Q: We have two chains to work with.
The target, the DUF3024 domain-containing protein from Thiogranum longum, reads MNVSNLALQRAKRQLESFCVERSCPGDTLTCLLENDSLLLANNEQALVRLQLDGARWRIFWRRDKGQWEPWPHLPVCDDMQQVIEQLDQAPLHVHWSG
The binder, a nanobody numbered straight along its chain, starts as QVQLQESGGGLVQPGGSLRLSCAASGRTSGITSMSWFRQAPGKEREFVATAGWNNGITFYADSVQGRFTVSRDNAKNTVYLQMNSLKPEDTAVYYCAILLKGSPFGHYDYWGQGTQVTVSS
How does that starting design sit on the target?

A: It lies across a helix and the loop that follows it, with its third loop (CDR3) reaching toward a neighbouring helix and strand. In CDR1, the side chain of Thr32 hydrogen-bonds to the backbone of the target's Asp88. In CDR2, the backbones of Trp53 and Asn54 and the side chain of Asn55 hydrogen-bond to the target's Gln89, while Ile57 rests on His73 and Gln86, and Phe59 on a patch that includes Trp61, Trp71 and Pro91. In CDR3, Phe105 pairs backbone to backbone with Arg22 and nestles among Leu29, Leu92 and His93, which Tyr108 also touches. The structures are computed models, and every effect on binding discussed here comes from a calculated interface score, not from an experiment.

Q: Start with Phe105 in CDR3. How would F105V change the binder's engagement with the target?

A: It is predicted to strengthen engagement, so this replacement joins the running best. Val105 keeps the backbone pairing with the target's Arg22 and still touches Leu29 and Leu92, but gives up Asn42, Leu47 and His93 and meets Asp27 instead. A smaller greasy side chain may simply fit this pocket more comfortably than the bulky ring.

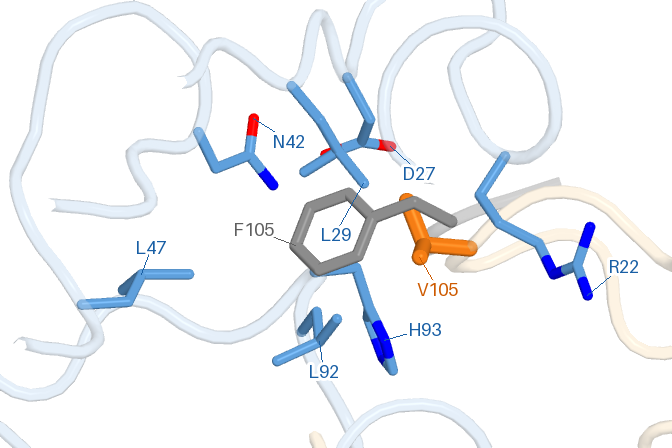
The F105V replacement, with the old side chain in gray, the new one in orange and target residues such as Arg22, Leu29 and Leu92 in blue. Each close-up shows one of several predicted models, with close polar atoms joined by dashes; the text counts only contacts that most of the models share.

Q: Next is Gly52 in CDR2, which only grazes the target's Gln89. In a hypothetical where the running best acquires G52K, which direction would binding move?

A: Downward, most likely, and by a large margin; the running best stays as it is. The model cannot place this variant with confidence, so Lys52's contacts are unknown. One plausible reason is that there is little room for a long side chain where glycine sits against Gln89.

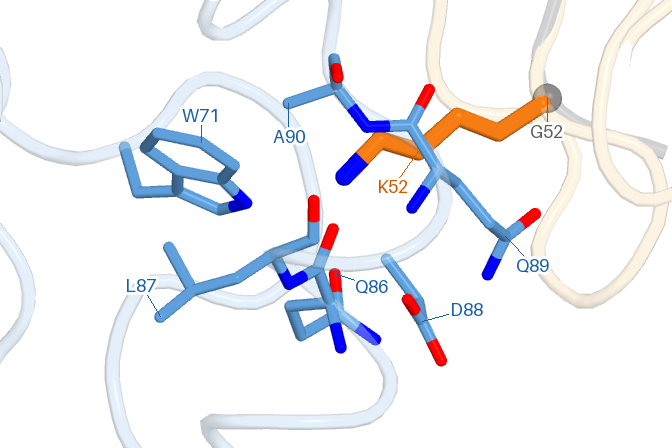
The G52K replacement, laid onto the earlier design's pose, near the target's Asp88, Gln89 and Ala90.

Q: Tyr108, late in CDR3, lies against the target's His93. Does the Y108N variant hold on to the target more tightly?

A: Seemingly not; its grip is predicted to loosen greatly, and the replacement is dropped. Asn108 makes no lasting contact with the target, and a new touch between Val105 and Arg22 does not make up for that. The likely loss is the broad aromatic surface, which a small polar side chain cannot replace against His93.

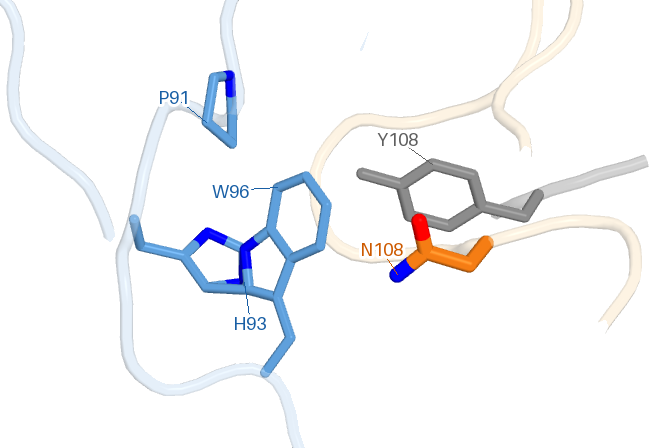
The Y108N replacement, with the target's Pro91, His93 and Trp96.

Q: Back to Gly52, with a much smaller change. Suppose G52A were present. Would this binder become a poorer binder of the target?

A: Yes, a far poorer one by prediction, so glycine stays. Again the variant has no reliable modelled pose, and its contacts can't be read. Alanine adds only a methyl group, which suggests that even slight bulk is unwelcome beside Gln89.

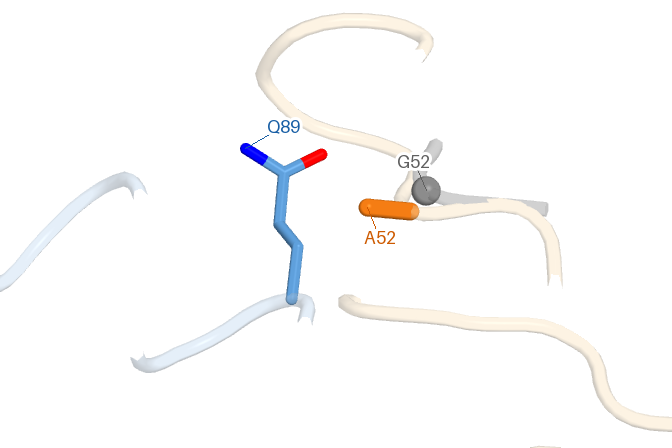
The G52A replacement, laid onto the earlier design's pose, beside the target's Gln89.

Q: Gly102 in CDR3 sits lightly by the target's Glu21 and Arg22. Can G102K be regarded as beneficial for engagement of the target?

A: No, it is predicted to be inconsequential, and it isn't carried forward. Lys102 does lie against Arg22, but both are positively charged, so the extra contact may be worth little. Elsewhere, the binder's Asp62 picks up Ser97 while Ile57 lets go of Pro72.

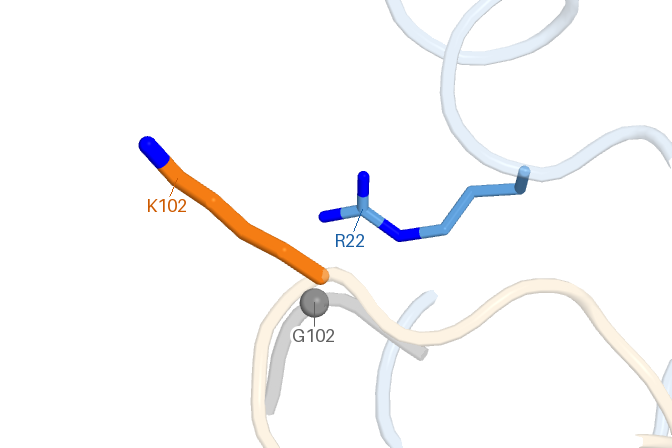
The G102K replacement, next to the target's Arg22.

Q: This round brings two replacements: Gly56 in CDR2, which has no lasting target contact, and Leu99 in CDR3, which skims Asp88. What happens to binding in the G56S+L99R variant?

A: It likely goes up, and both replacements enter the running best. Arg99 forms a salt bridge with the target's Asp88 and its side chain hydrogen-bonds to that residue's backbone, though it also sits near the like-charged Arg22. The backbone of Ser56 now hydrogen-bonds to His73. Asn54 loses its backbone bond to Gln89 along the way. Opposite charges meeting at Asp88 could well help, but the two changes arrive together, so neither can claim the gain.

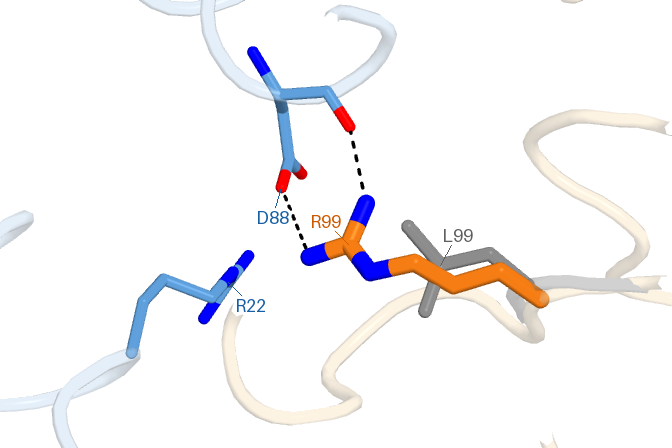
The L99R replacement, between the target's Arg22 and Asp88.

Q: Ser33 in CDR1 just brushes the target's Gln89. How would S33N change the binder's engagement with the target?

A: It is predicted to strengthen engagement, and Asn33 is kept. Its side chain hydrogen-bonds to the backbone of Gln89, probably because it is longer than serine's and still polar. Asn54 regains its backbone bond to the same residue, while Val105 and Tyr108 lose their contact with His93.

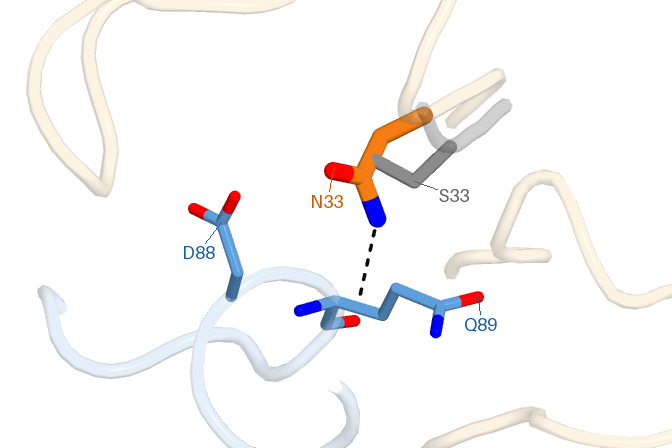
The S33N replacement, with the target's Asp88 and Gln89.

Q: Now a pair: Asn54 in CDR2, whose backbone bonds to Gln89, and Val105 in CDR3. In a hypothetical where the running best acquires N54I+V105L, which direction would binding move?

A: Downward, most likely, so neither is adopted. The contacts don't explain this well. Ile54 keeps its backbone bond and also leans on Gln89, and Leu105 reaches more of the target than valine did, adding Phe18, Arg22 and His93. Against that, Trp53 loses its packing on Gln89 and Phe59 its touch on His73. Which replacement does the harm can't be told from this round.

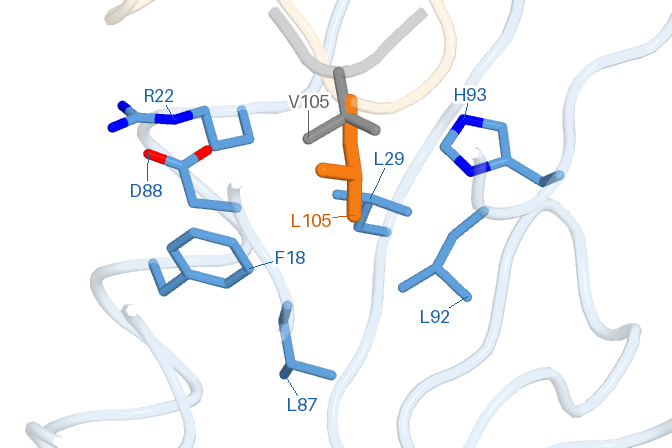
The V105L replacement, among the target's Phe18, Leu29, Leu92 and His93.

Q: Another pair, this time near Gln89: Asn33, which bonds to its backbone, and Gly52. Does the N33D+G52D variant hold on to the target more tightly?

A: Seemingly not; its grip is predicted to loosen greatly, and the running best stands. There is no trustworthy pose to read contacts from. Two added negative charges close to the target's own Asp88 may be repelled, but the round doesn't separate Asp33 from Asp52.

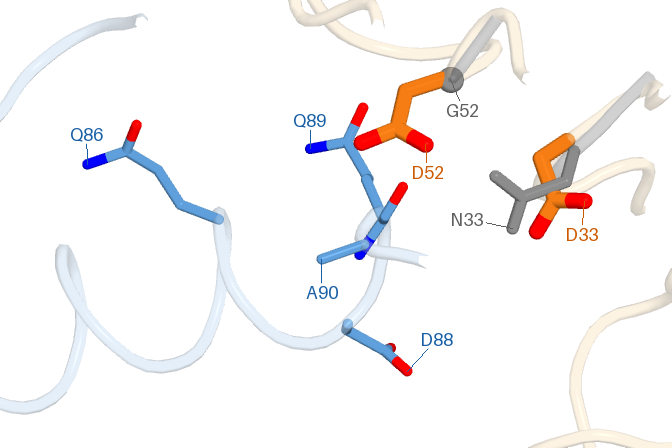
The N33D and G52D replacements, laid onto the earlier design's pose, near the target's Asp88 and Gln89.

Q: Trp53 in CDR2 bonds to Gln89 through its backbone and rests on it, and Val105 is in play again. Suppose W53R+V105L were present. Would this binder become a poorer binder of the target?

A: No, a better one by prediction, and both replacements are carried forward. Arg53 keeps the contacts with Gln89 and adds a salt bridge with Asp88, a natural match of opposite charges. Leu105 touches Phe18, Arg22, Leu29, Asp88 and Leu92, and pairs through its backbone with both Arg22 and Leu92. The credit is shared: V105L also appeared in the losing pair with N54I, so its own effect is unsettled.

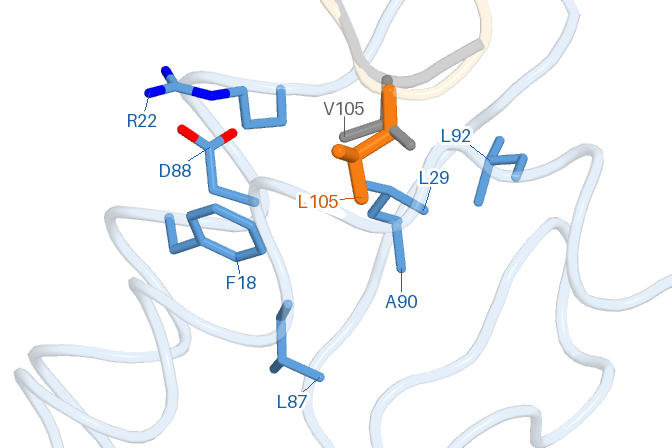
The V105L replacement, among the target's Phe18, Arg22, Leu29 and Leu92.

Q: That invites a test of Arg53 by itself. Can R53S be regarded as beneficial for engagement of the target?

A: No, it is predicted to be detrimental, so Arg53 remains. Ser53 keeps the backbone bond to Gln89 and adds one from its side chain, yet it is too short and uncharged to keep the salt bridge with Asp88. That lost charge pairing is the likeliest cost. Thr32 also comes away from Gln89.

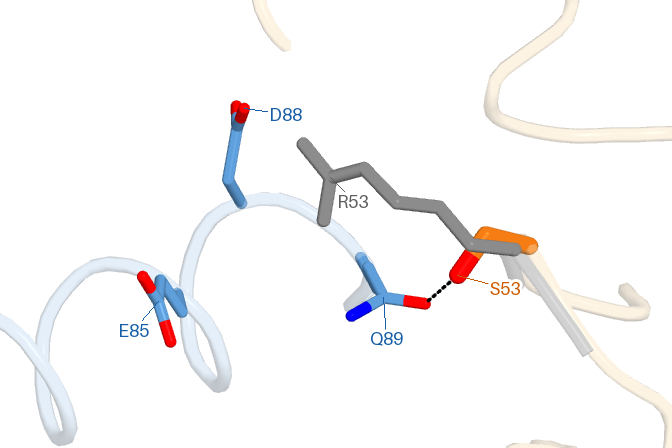
The R53S replacement, with the target's Glu85, Asp88 and Gln89.

Q: Ile57 in CDR2 rests on the target's His73 and Gln89. What happens to binding in the I57G variant?

A: It likely goes down, and steeply, so isoleucine stays. Gly57 has no side chain to fill the space and only skims the same two residues. Phe47, Thr50 and Phe59 all gain contact with Pro91, but that evidently doesn't compensate for the missing greasy bulk.

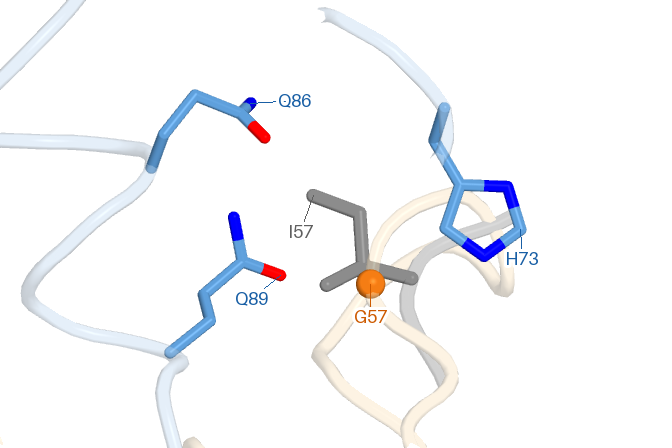
The I57G replacement, near the target's His73, Gln86 and Gln89.

Q: Two more CDR2 positions change together: Thr50, which lightly touches Pro91 and Val94, and Phe59, which covers Trp61, Trp71, Pro72, His73, Ala90 and Val94. How would T50G+F59V change the binder's engagement with the target?

A: It is predicted to weaken engagement severely, and neither is kept. The whole binder shifts in the model. Val59 touches only Pro91, and Gly50 barely meets that same residue. Trading a large aromatic ring for a small side chain probably uncovers much of the greasy patch, though the two replacements aren't separated.

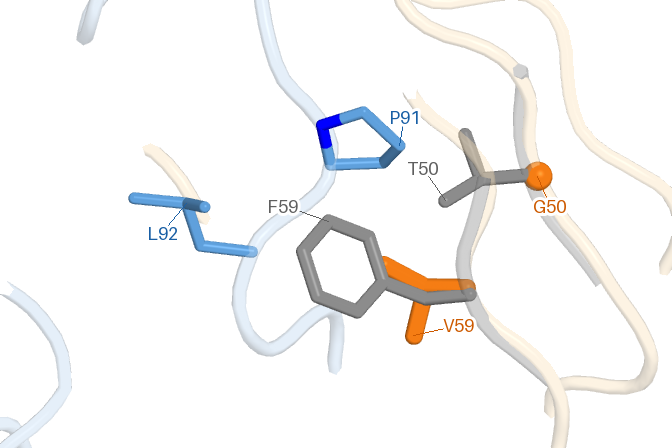
The T50G and F59V replacements, with the old binder laid onto the new pose, near the target's Pro91 and Leu92.

Q: Return to Ile57 with a side chain of equal size. In a hypothetical where the running best acquires I57L, which direction would binding move?

A: Downward, most likely, though without the steep fall predicted for glycine; isoleucine stays. Leu57 touches the same His73 and Gln89, so the contact list alone doesn't explain the drop. The two side chains branch differently, and the leucine shape may fit less snugly.

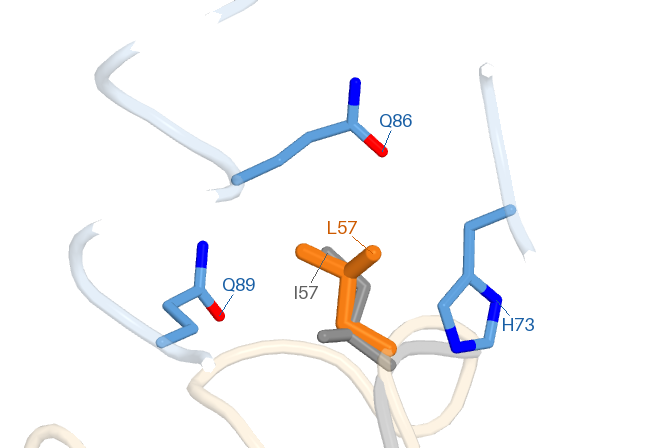
The I57L replacement, near the target's His73, Gln86 and Gln89.

Q: Gly102 again, now with a negative charge facing Arg22. Does the G102D variant hold on to the target more tightly?

A: Seemingly not; its grip is predicted to loosen, and the replacement is dropped. Asp102 does form a salt bridge with Arg22. However, Leu105 loses its backbone pairing with Leu92, Thr32 leaves Gln89 and Tyr108 leaves Pro91. Those losses may outweigh the new charge pair.

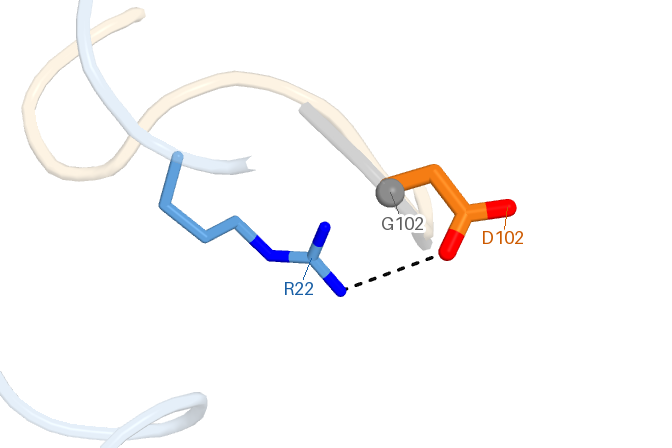
The G102D replacement, next to the target's Arg22.

Q: Leu105 now faces its close relative. Suppose L105I were present. Would this binder become a poorer binder of the target?

A: Yes, a poorer one by prediction, so leucine stays. Ile105 keeps the backbone pairing with Arg22 but loses the one with Leu92, along with contact to Phe18 and Asp88, while gaining His93. Being equally greasy, it probably loses out on shape.

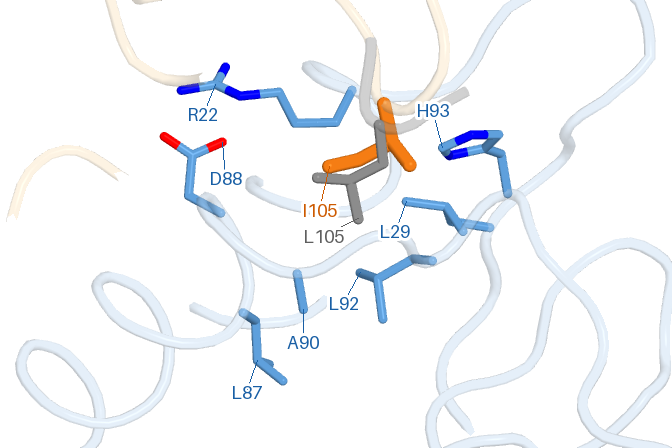
The L105I replacement, among the target's Arg22, Leu29, Leu92 and His93.

Q: One more visit to Gly52. Can G52P be regarded as beneficial for engagement of the target?

A: No, it is predicted to be strongly detrimental, and glycine holds its place. Pro52 makes more contact with Gln89 than glycine does, yet the binder shifts, and Asn33 loses Pro91 while Phe37 loses His93. A bulkier, more rigid residue here probably disturbs how the loop sits.

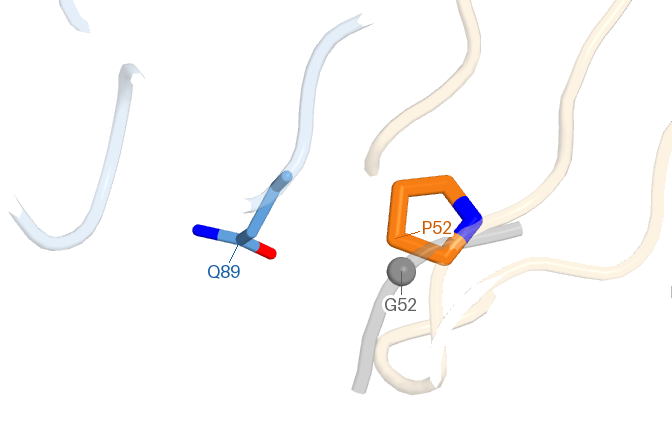
The G52P replacement, beside the target's Gln89.

Q: Where does the running best end up?

A: It is the W53R+V105L design, which also carries S33N, G56S and L99R. It is predicted to bind far better than the starting design, and its modelled interface is confident. Its sequence is QVQLQESGGGLVQPGGSLRLSCAASGRTSGITNMSWFRQAPGKEREFVATAGRNNSITFYADSVQGRFTVSRDNAKNTVYLQMNSLKPEDTAVYYCAIRLKGSPLGHYDYWGQGTQVTVSS

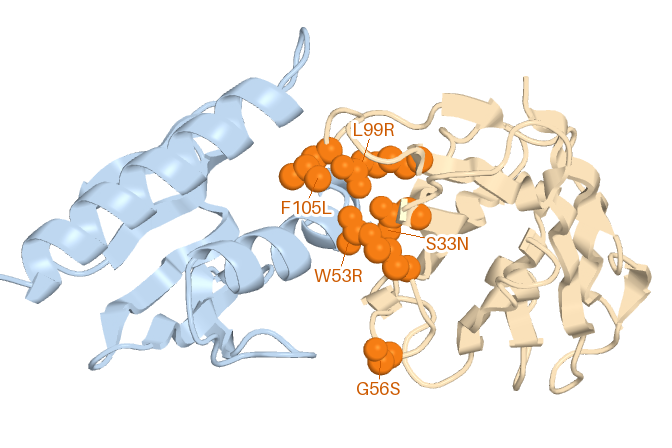
The whole final complex, with the target in pale blue, the binder in pale orange and the side chains that differ from the start as orange spheres.

Q: So what does this target want from a binder?

A: The predictions favor four things.

First, positive charge facing Asp88. Arg53 does better than serine, and Arg99 also pairs with Asp88, though it arrived together with Ser56.

Second, well-shaped greasy side chains. Position 57 favors isoleucine over leucine, and far more over glycine. Position 105 favors leucine over isoleucine, and valine over the original phenylalanine; leucine against valine was never tested alone. Aromatic rings suit the other patches: Tyr108 against His93 and Pro91, and probably Phe59 over the tryptophans, although Phe59 was only changed alongside Thr50.

Third, a polar side chain that can reach the backbone of Gln89, as Asn33 does.

Fourth, glycine at position 52. Lysine, alanine and proline there are each predicted to be far worse, as is aspartate when paired with N33D.

What to avoid is bulk at position 52, small or polar stand-ins for the aromatic and greasy contacts, and trust in any single new contact. At position 102, lysine gains nothing and aspartate loses ground despite its salt bridge with Arg22.